The surface covered by the binder was a largely helical face of ClpS, the adapter protein of the ATP-dependent Clp protease in Pseudomonadota, where a small hydrophobic patch lay among glutamate and amide side chains. The binder was a nanobody, numbered here sequentially along its chain and not by an antibody scheme. All structures and outcomes were computed rather than measured, with each effect judged by comparing predicted interfaces.

Target sequence: MTKQNIISIDGEKQIDTVKKKVEPPPMYKVMLNNDDYTPMEFVIEVLVTYFNINPEKANQLMLTVHTQGRAVCGIFTAEIAETKVMQVNQHSRKYQHPLMCTMEPAQ

Starting nanobody: QWQLVESGGGLVQAGGSLRLSCTASGFTIGNYLMGWYRQTAGNEREWVAFIISPTSIVYADSVKGRFTISRDNAKNTVYLQMNSLKPEDTAVYYCAALHPTESGLSWGQGTPVTVSS

Folding the sequences together gives this model.
Amino acid sequence: MTKQNIISIDGEKQIDTVKKKVEPPPMYKVMLNNDDYTPMEFVIEVLVTYFNINPEKANQLMLTVHTQGRAVCGIFTAEIAETKVMQVNQHSRKYQHPLMCTMEPAQ
Amino acid sequence: QWQLVESGGGLVQAGGSLRLSCTASGFTIGNYLMGWYRQTAGNEREWVAFIISPTSIVYADSVKGRFTISRDNAKNTVYLQMNSLKPEDTAVYYCAALHPTESGLSWGQGTPVTVSS
Repeated sequence: MTKQNIISIDGEKQIDTVKKKVEPPPMYKVMLNNDDYTPMEFVIEVLVTYFNINPEKANQLMLTVHTQGRAVCGIFTAEIAETKVMQVNQHSRKYQHPLMCTMEPAQ
Repeated sequence: QWQLVESGGGLVQAGGSLRLSCTASGFTIGNYLMGWYRQTAGNEREWVAFIISPTSIVYADSVKGRFTISRDNAKNTVYLQMNSLKPEDTAVYYCAALHPTESGLSWGQGTPVTVSS
């Protein structure tokens, strides 16, 4: 069923095609989660390589993961977030680290 | 008193090469993330290359494949080999030391590099 806006002009009704409400795409936080085994330098490398975070900020974010248990690495659309999670987890397992990358809605 | 001293900057034509050196005194570079930043007039400093660990080196996309960072722990020195230089590489280059568990980034005085077209 097509919704239409009605615009009245001088007592005449005109039916205009209702444009679909365009909502912004849902956004997701991509997170790194602390563990007792992944080296700090590996976390920094991941942040620089996969999230394009400069080394100084990457070091600060690594410390946040260590001290607070997790940190937001970036906010992306679902497809990009899923790709980041997959790439980081595959890279981590390739080098035998348990580092877990996860995603959750940005709200 | 500890410090970082850069050298090797200068004027070079596009397509040329330069090797920058950074010698640390007062501390041992092996305990730090060592790297290079650069700054053009009117802009923030941007990172160029960092040695994260003996086996992990990262480069900014703009220099990947052209620049190579290395270190010599016996000389307490970090190098930046810059090849295939472009005019957009013109900047003041700063050596930087970042302690992995403490806040703060320490800088040298900088060495100017000019790449003429």

In the starting model, the target's I44, V48 and P55 formed the hydrophobic patch. The nanobody covered I44 with L33 of CDR1 and I52 of CDR2, V48 with V58 and framework W47, and P55 with W47 and F50. At one edge, its I52 and S53 lay against target E41. At the other, CDR3 placed L98 and L105 on target E56, while the backbone of H99 and P100 hydrogen-bonded to target N59. Each trial mutated the working design, meaning the best design found up to that point.

The first trial, V58I/H99P, was predicted to be very harmful, and the starting design was kept. Binder V58 had rested on target V48, and the backbone of H99 had bonded to target N59, but the variant could not be placed reliably on ClpS. Proline lacks an amide hydrogen and restricts the backbone, so it may have disturbed CDR3, although the larger isoleucine could also have contributed.

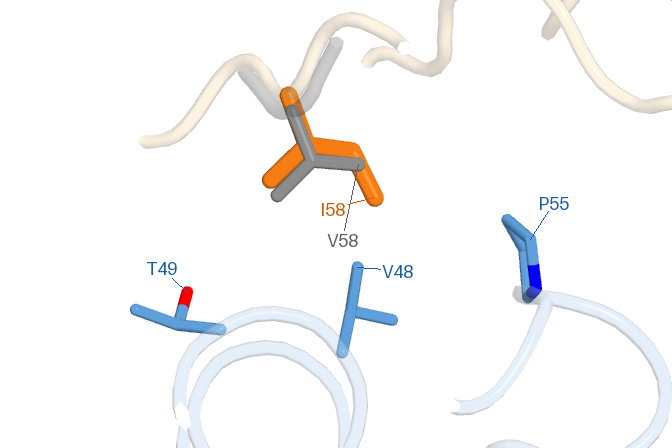
V58I beside target V48, T49 and P55, with the old side chain in gray, the new one in orange and target residues in blue. In every panel, a dashed line is a polar contact in that particular model; the text follows the consensus of the predictions, so the two can differ.

With L33Y/S103G, predicted affinity increased, and this variant became the working design. In CDR1, Y33 preserved the leucine's contact with target I44 and extended it to E41, as might be expected of a longer, broader side chain. In CDR3, G103 grazed target N59, whereas the serine had made no consistent contact. Binder S56 also gained a hydrogen bond to target E45. The benefit could not be divided between the mutations.

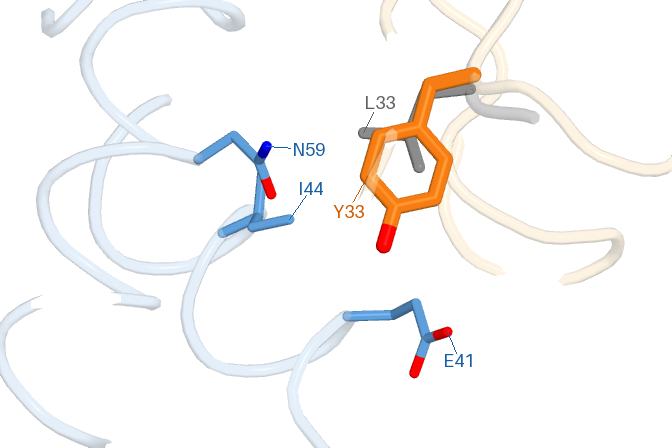
L33Y with target E41, I44 and N59.

L98R/P100T, both in CDR3, underperformed severely in silico and was discarded. L98 had packed against target E56 and N59, and the P100 backbone had bonded to N59; afterwards, no dependable binding mode emerged. Despite the nearby glutamate, a long, charged arginine may have fitted poorly in the leucine's space, or the loss of proline may have loosened the loop.

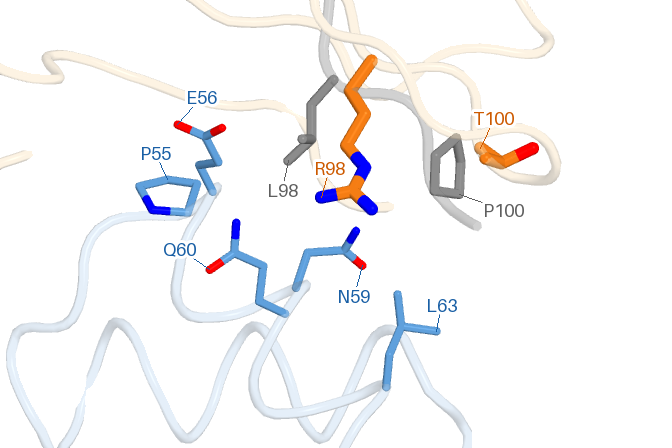
L98R/P100T superposed on the earlier design's pose, near target P55, E56, N59, Q60 and L63.

The S56I/L105S variant was predicted to bind more tightly, and both mutations were carried forward. In CDR2, binder position 56 exchanged its hydrogen bond to target E45 for packing against E41 and E45. In CDR3, position 105 made the opposite exchange, from packing on target E56 to hydrogen bonding with it. Both arrangements were chemically reasonable, since glutamate has a nonpolar stem as well as a charged tip. Elsewhere, binder Y33 reached target N59, L98 reached target P55, and the G103 backbone bonded to target Q60, while P100 lost its bond to N59.

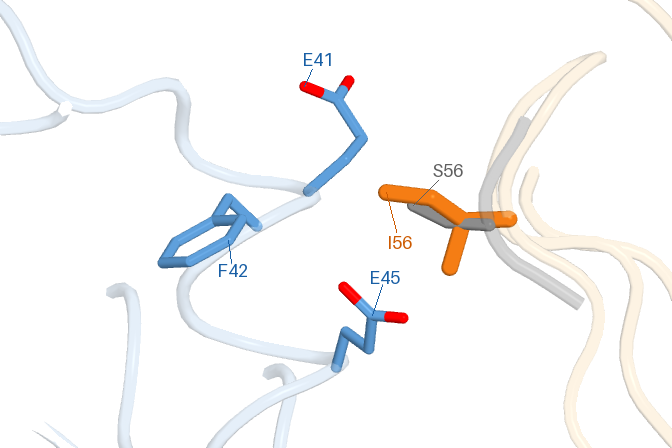
S56I with target E41, F42 and E45.

Y33M/V58L/G104E, spread over all three CDRs, was predicted to be harmful and was not retained. M33 still met target I44 and N59 but no longer E41, whereas L58 added target E45 to the valine's contact with V48. E104, like the glycine before it, had no stable partner, yet neighbouring G103 lost its bond to target Q60. These losses may have outweighed the gains, which included a hydrogen bond from framework Y37 to the backbone of target E56.

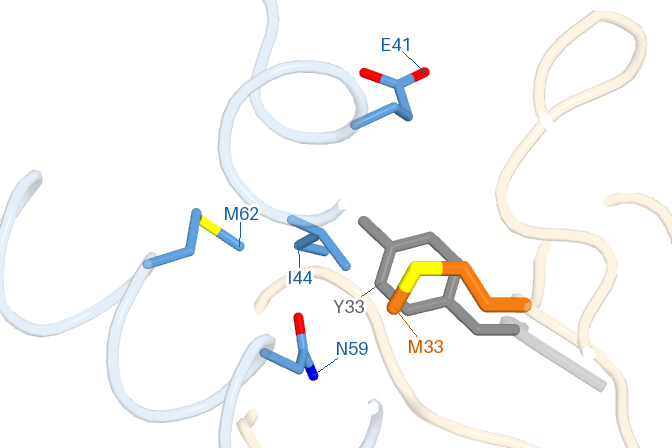
Y33M among target E41, I44, N59 and M62.

Predicted affinity decreased sharply with I56T/P100F, leaving the working design unchanged. The smaller, more polar T56 held on to target E45 but not E41, and binder S53 also came away from E41. F100 only skimmed target N59, M62 and L63, as the proline had. Binder Y37 again bonded to the target backbone, but this apparently did not compensate for the poorer coverage of E41.

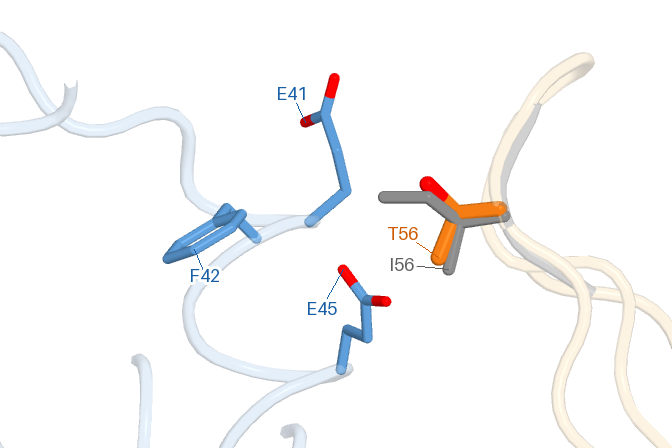
I56T beside target E41, F42 and E45.

The seventh trial, E102K/S105K in CDR3, underperformed in silico and was set aside. K102 lost the glutamate's marginal contact with target L63, and K105 replaced the serine's hydrogen bond to target E56 with packing and a salt bridge. The loop's backbone regained the bond from P100 to target N59 but gave up that from G103 to target Q60. Charge complementarity was thus insufficient, perhaps because ordering and desolvating a flexible lysine offset its attraction.

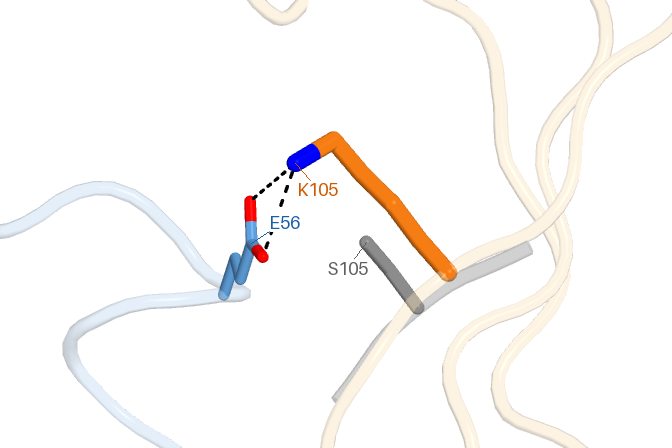
S105K next to target E56.

I56W/G103L was predicted to be highly damaging and was likewise dropped. I56 had lain along target E41 and E45, and the G103 backbone had bonded to target Q60, but the variant's position on ClpS was too uncertain for contacts to be assigned. Both mutations added considerable bulk, so crowding at either edge of the site was plausible.

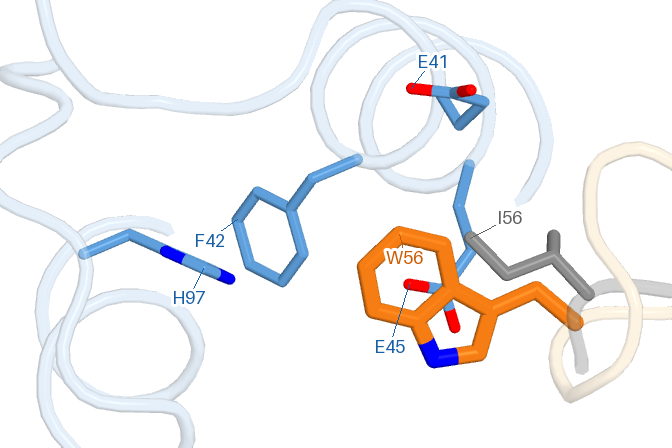
I56W with target E41, F42, E45 and H97.

With I56N/P100H, the nanobody was predicted to bind much more weakly, and neither mutation was kept. Binder N56 packed on target E45 and hydrogen-bonded to the backbone of E41, but neither it nor Y33 packed against E41 any longer. H100 remained as peripheral as the proline. Although binder Y37 gained bonds to target N54 and the E56 backbone, the result suggested that extra hydrogen bonds were a poor substitute for packing around E41.

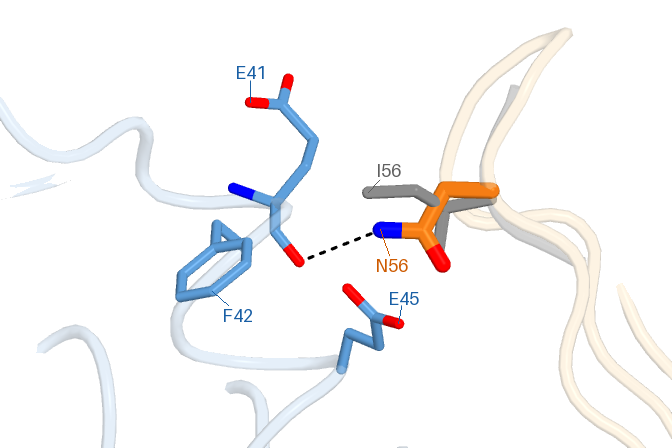
I56N near target E41, F42 and E45.

In the tenth trial, Y33M/P100F/G104E decreased predicted affinity, so the working design stood. M33 again lacked the tyrosine's contact with target E41, although F100 now reached across to E41 and I44, and Y37 bonded to the backbone of target E56. E104 found no partner, and the bond from G103 to target Q60 disappeared. The resemblance to the fifth trial implicated the shared Y33M/G104E pair without distinguishing between its members.

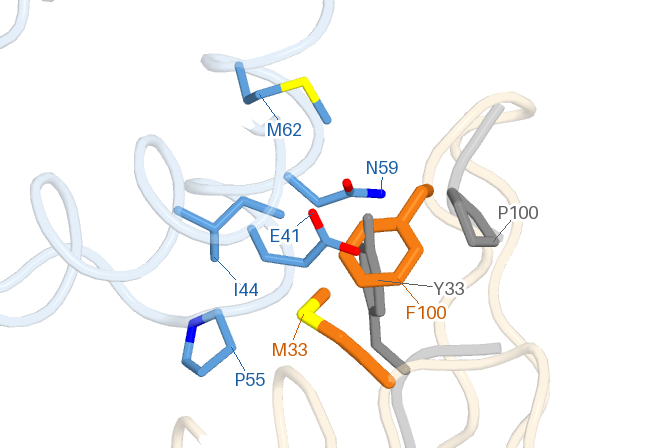
Y33M/P100F with target E41, I44, P55, N59 and M62.

Y33F/L98V/G103N underperformed by a wide margin in silico and was rejected. F33 met the same target residues as the tyrosine, so the contacts revealed no cost of removing the hydroxyl. In CDR3, the shorter V98 touched target E56 and N59 where leucine had touched P55 and E56, and N103 merely brushed target Q60 without the glycine's backbone bond. The CDR3 changes therefore offered the more visible explanation.

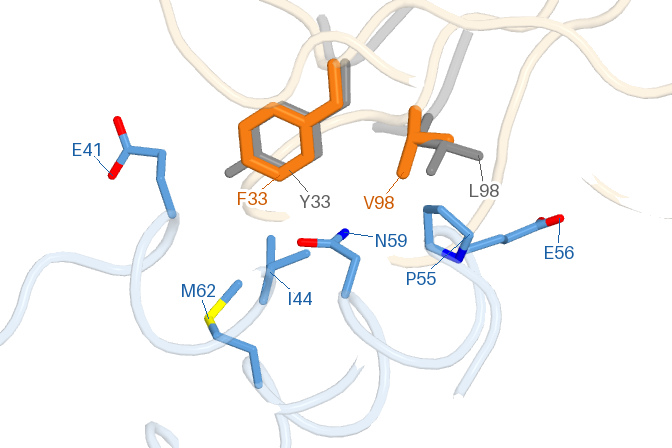
Y33F/L98V among target E41, I44, P55, E56, N59 and M62.

I52L/V58L/P100Y outperformed the working design in silico and replaced it. In CDR2, L52 kept target I44 while releasing E41, and the longer L58 spanned target E45 as well as V48. Y100 stayed at the rim, adding target M40 to the proline's faint contacts. Framework Y37 bonded to target N54 and the E56 backbone, and binder L98 regained target N59. Because V58L and the Y37 bonds had also appeared in rejected variants, the gain may have depended on the combined fit.

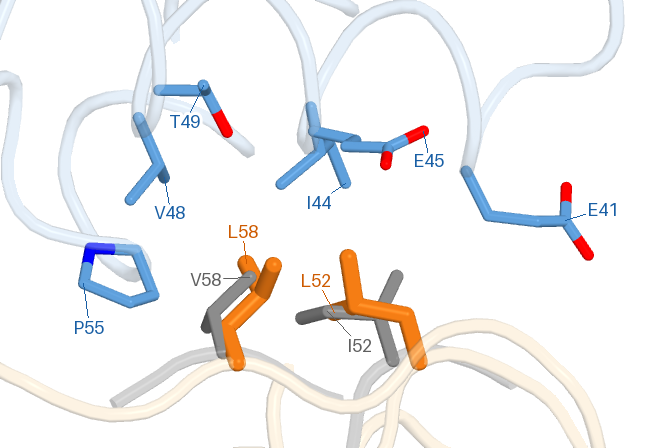
I52L/V58L with target E41, I44, E45, V48, T49 and P55.

The CDR3 pair L98V/G103Y was predicted to be strongly damaging and was not adopted. Y103 packed against target Q60 and L63, which the glycine by now touched only lightly. However, V98 again fell short of target P55, and binder Y37 lost its bond to target N54. As in the eleventh trial, shortening L98 could not be separated from replacing G103, whose flexibility may have mattered more than added contact.

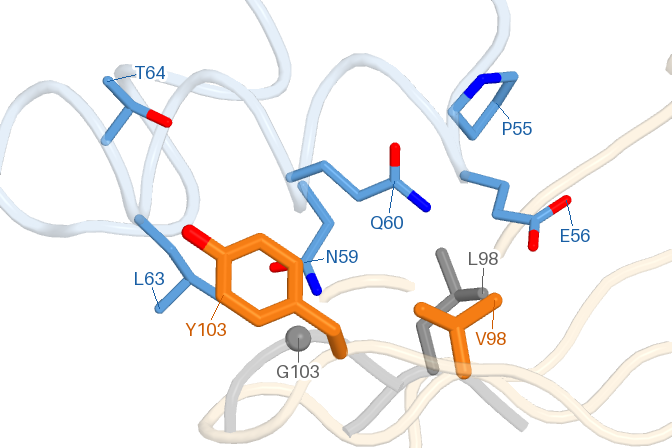
L98V/G103Y near target P55, E56, N59, Q60, L63 and T64.

For Y33I/E102I/G103N, predicted affinity decreased steeply, and the working design was retained. I33 lost target E41 and made only glancing contact with I44 and N59. I102, like the glutamate, scarcely reached target L63, while N103 settled against target Q60 and L63. Binder L52 and Y100 gained packing on target E45 and M40, respectively, but Y37 lost target N54 and L98 lost target N59. Gains at the rim seemed unable to repay a looser centre.

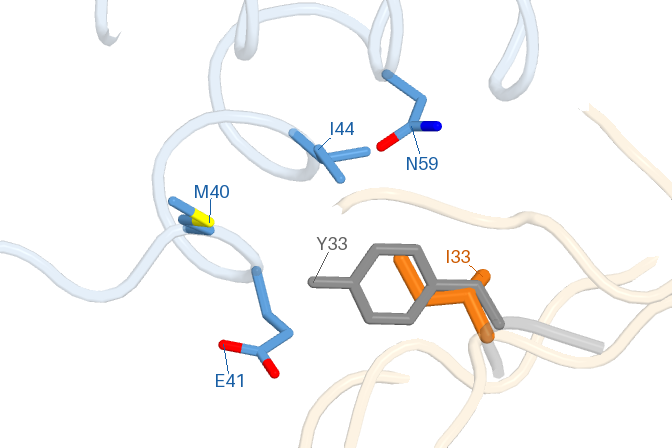
Y33I beside target M40, E41, I44 and N59.

Y33I/L52I, which restored the original residue at position 52, was predicted to bind more weakly and was discarded. I52 recovered target E41 alongside I44, and binder Y100 packed on target M40 and M62. Nevertheless, I33 again hardly engaged the surface that the tyrosine had covered, and binder L98 lost target N59. A short, branched side chain appeared to lack the reach needed at position 33.

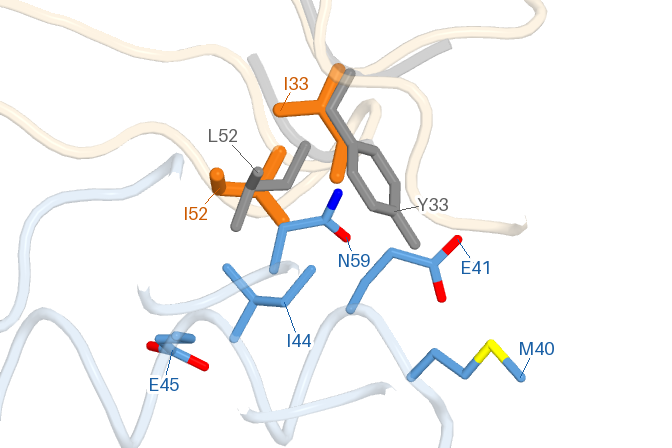
Y33I/L52I with target M40, E41, I44, E45 and N59.

The sixteenth trial, I56R/H99Y/T101V, was predicted to be very harmful and was not carried forward. Where isoleucine had packed on target E41 and E45, R56 packed on E41 and F42 and formed a salt bridge with E45. In CDR3, Y99 preserved the backbone bond to target N59, and V101 stayed at the fringe of target L63. The contacts did not explain this result.

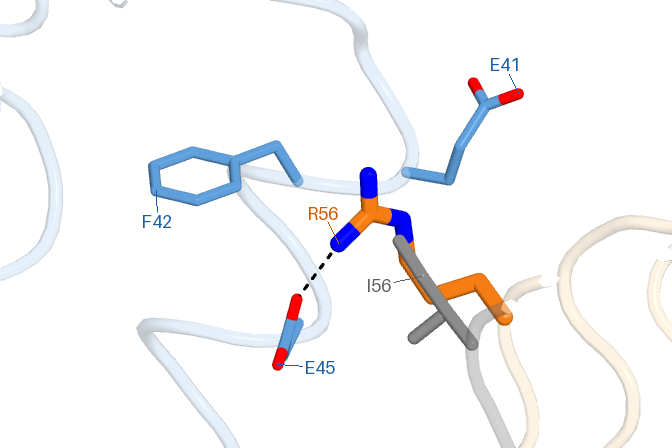
I56R among target E41, F42 and E45.

L52K/S105N greatly underperformed in silico, and the working design again stood. L52 had covered target I44 and S105 had hydrogen-bonded to target E56, but the variant yielded no trustworthy complex. Placing a charged lysine against the hydrophobic patch was a likely cost, although the larger asparagine may also have fitted poorly.

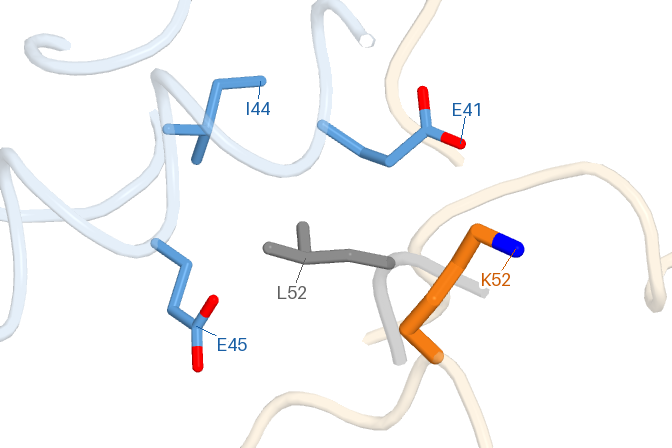
L52K near target E41, I44 and E45.

The S53G/L58F/G104A variant was predicted to bind far more weakly and was rejected. Binder S53 and G104 had only grazed target E41 and N59, respectively, whereas L58 had packed on target E45 and V48. No reliable placement was obtained afterwards, leaving crowding by the phenylalanine ring and altered loop flexibility as possible causes.

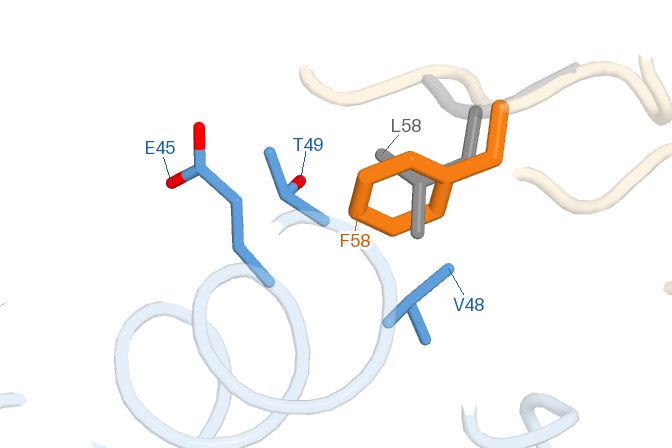
L58F with target E45, V48 and T49.

The best design overall was therefore that of the twelfth trial, which carried L33Y/I52L/S56I/V58L/P100Y/S103G/L105S. It far outperformed the starting nanobody in silico, and its interface was predicted with confidence.

Final nanobody: QWQLVESGGGLVQAGGSLRLSCTASGFTIGNYYMGWYRQTAGNEREWVAFILSPTIILYADSVKGRFTISRDNAKNTVYLQMNSLKPEDTAVYYCAALHYTEGGSSWGQGTPVTVSS

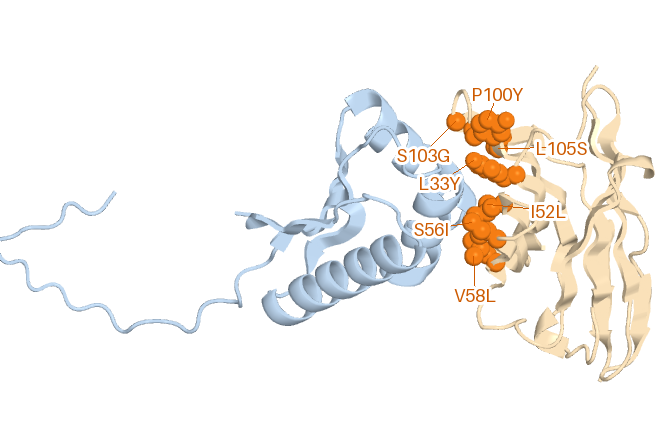
The whole final complex, with ClpS in pale blue, the nanobody in pale orange and the side chains that differ from the start as orange spheres.

Because no mutation was tested alone, the preferences of this surface remained inferences. The predictions favored continuous hydrophobic cover over target I44, V48 and P55, supplied by binder W47, F50, L52, L58 and L98, with a tyrosine at position 33 spanning target E41, I44 and N59. Along the stems of target E41 and E45, they favored a medium-sized aliphatic residue, isoleucine, at binder position 56. The polar edge was best served by uncharged hydrogen-bonding groups: binder Y37 for target N54 and the E56 backbone, the H99 backbone for target N59, and a small serine at position 105 for target E56. Y100 remained peripheral.

The predictions disfavored combinations that shortened binder Y33 or L98, replaced the glycines at 103 and 104, put proline at 99, or brought large aromatic rings to 56 or 58. Despite the acidic character of the site, every variant that introduced lysine or arginine also underperformed in silico, even when a salt bridge formed. What the predictions favored on this face of ClpS was closely fitted nonpolar packing, bordered by neutral hydrogen-bonding groups.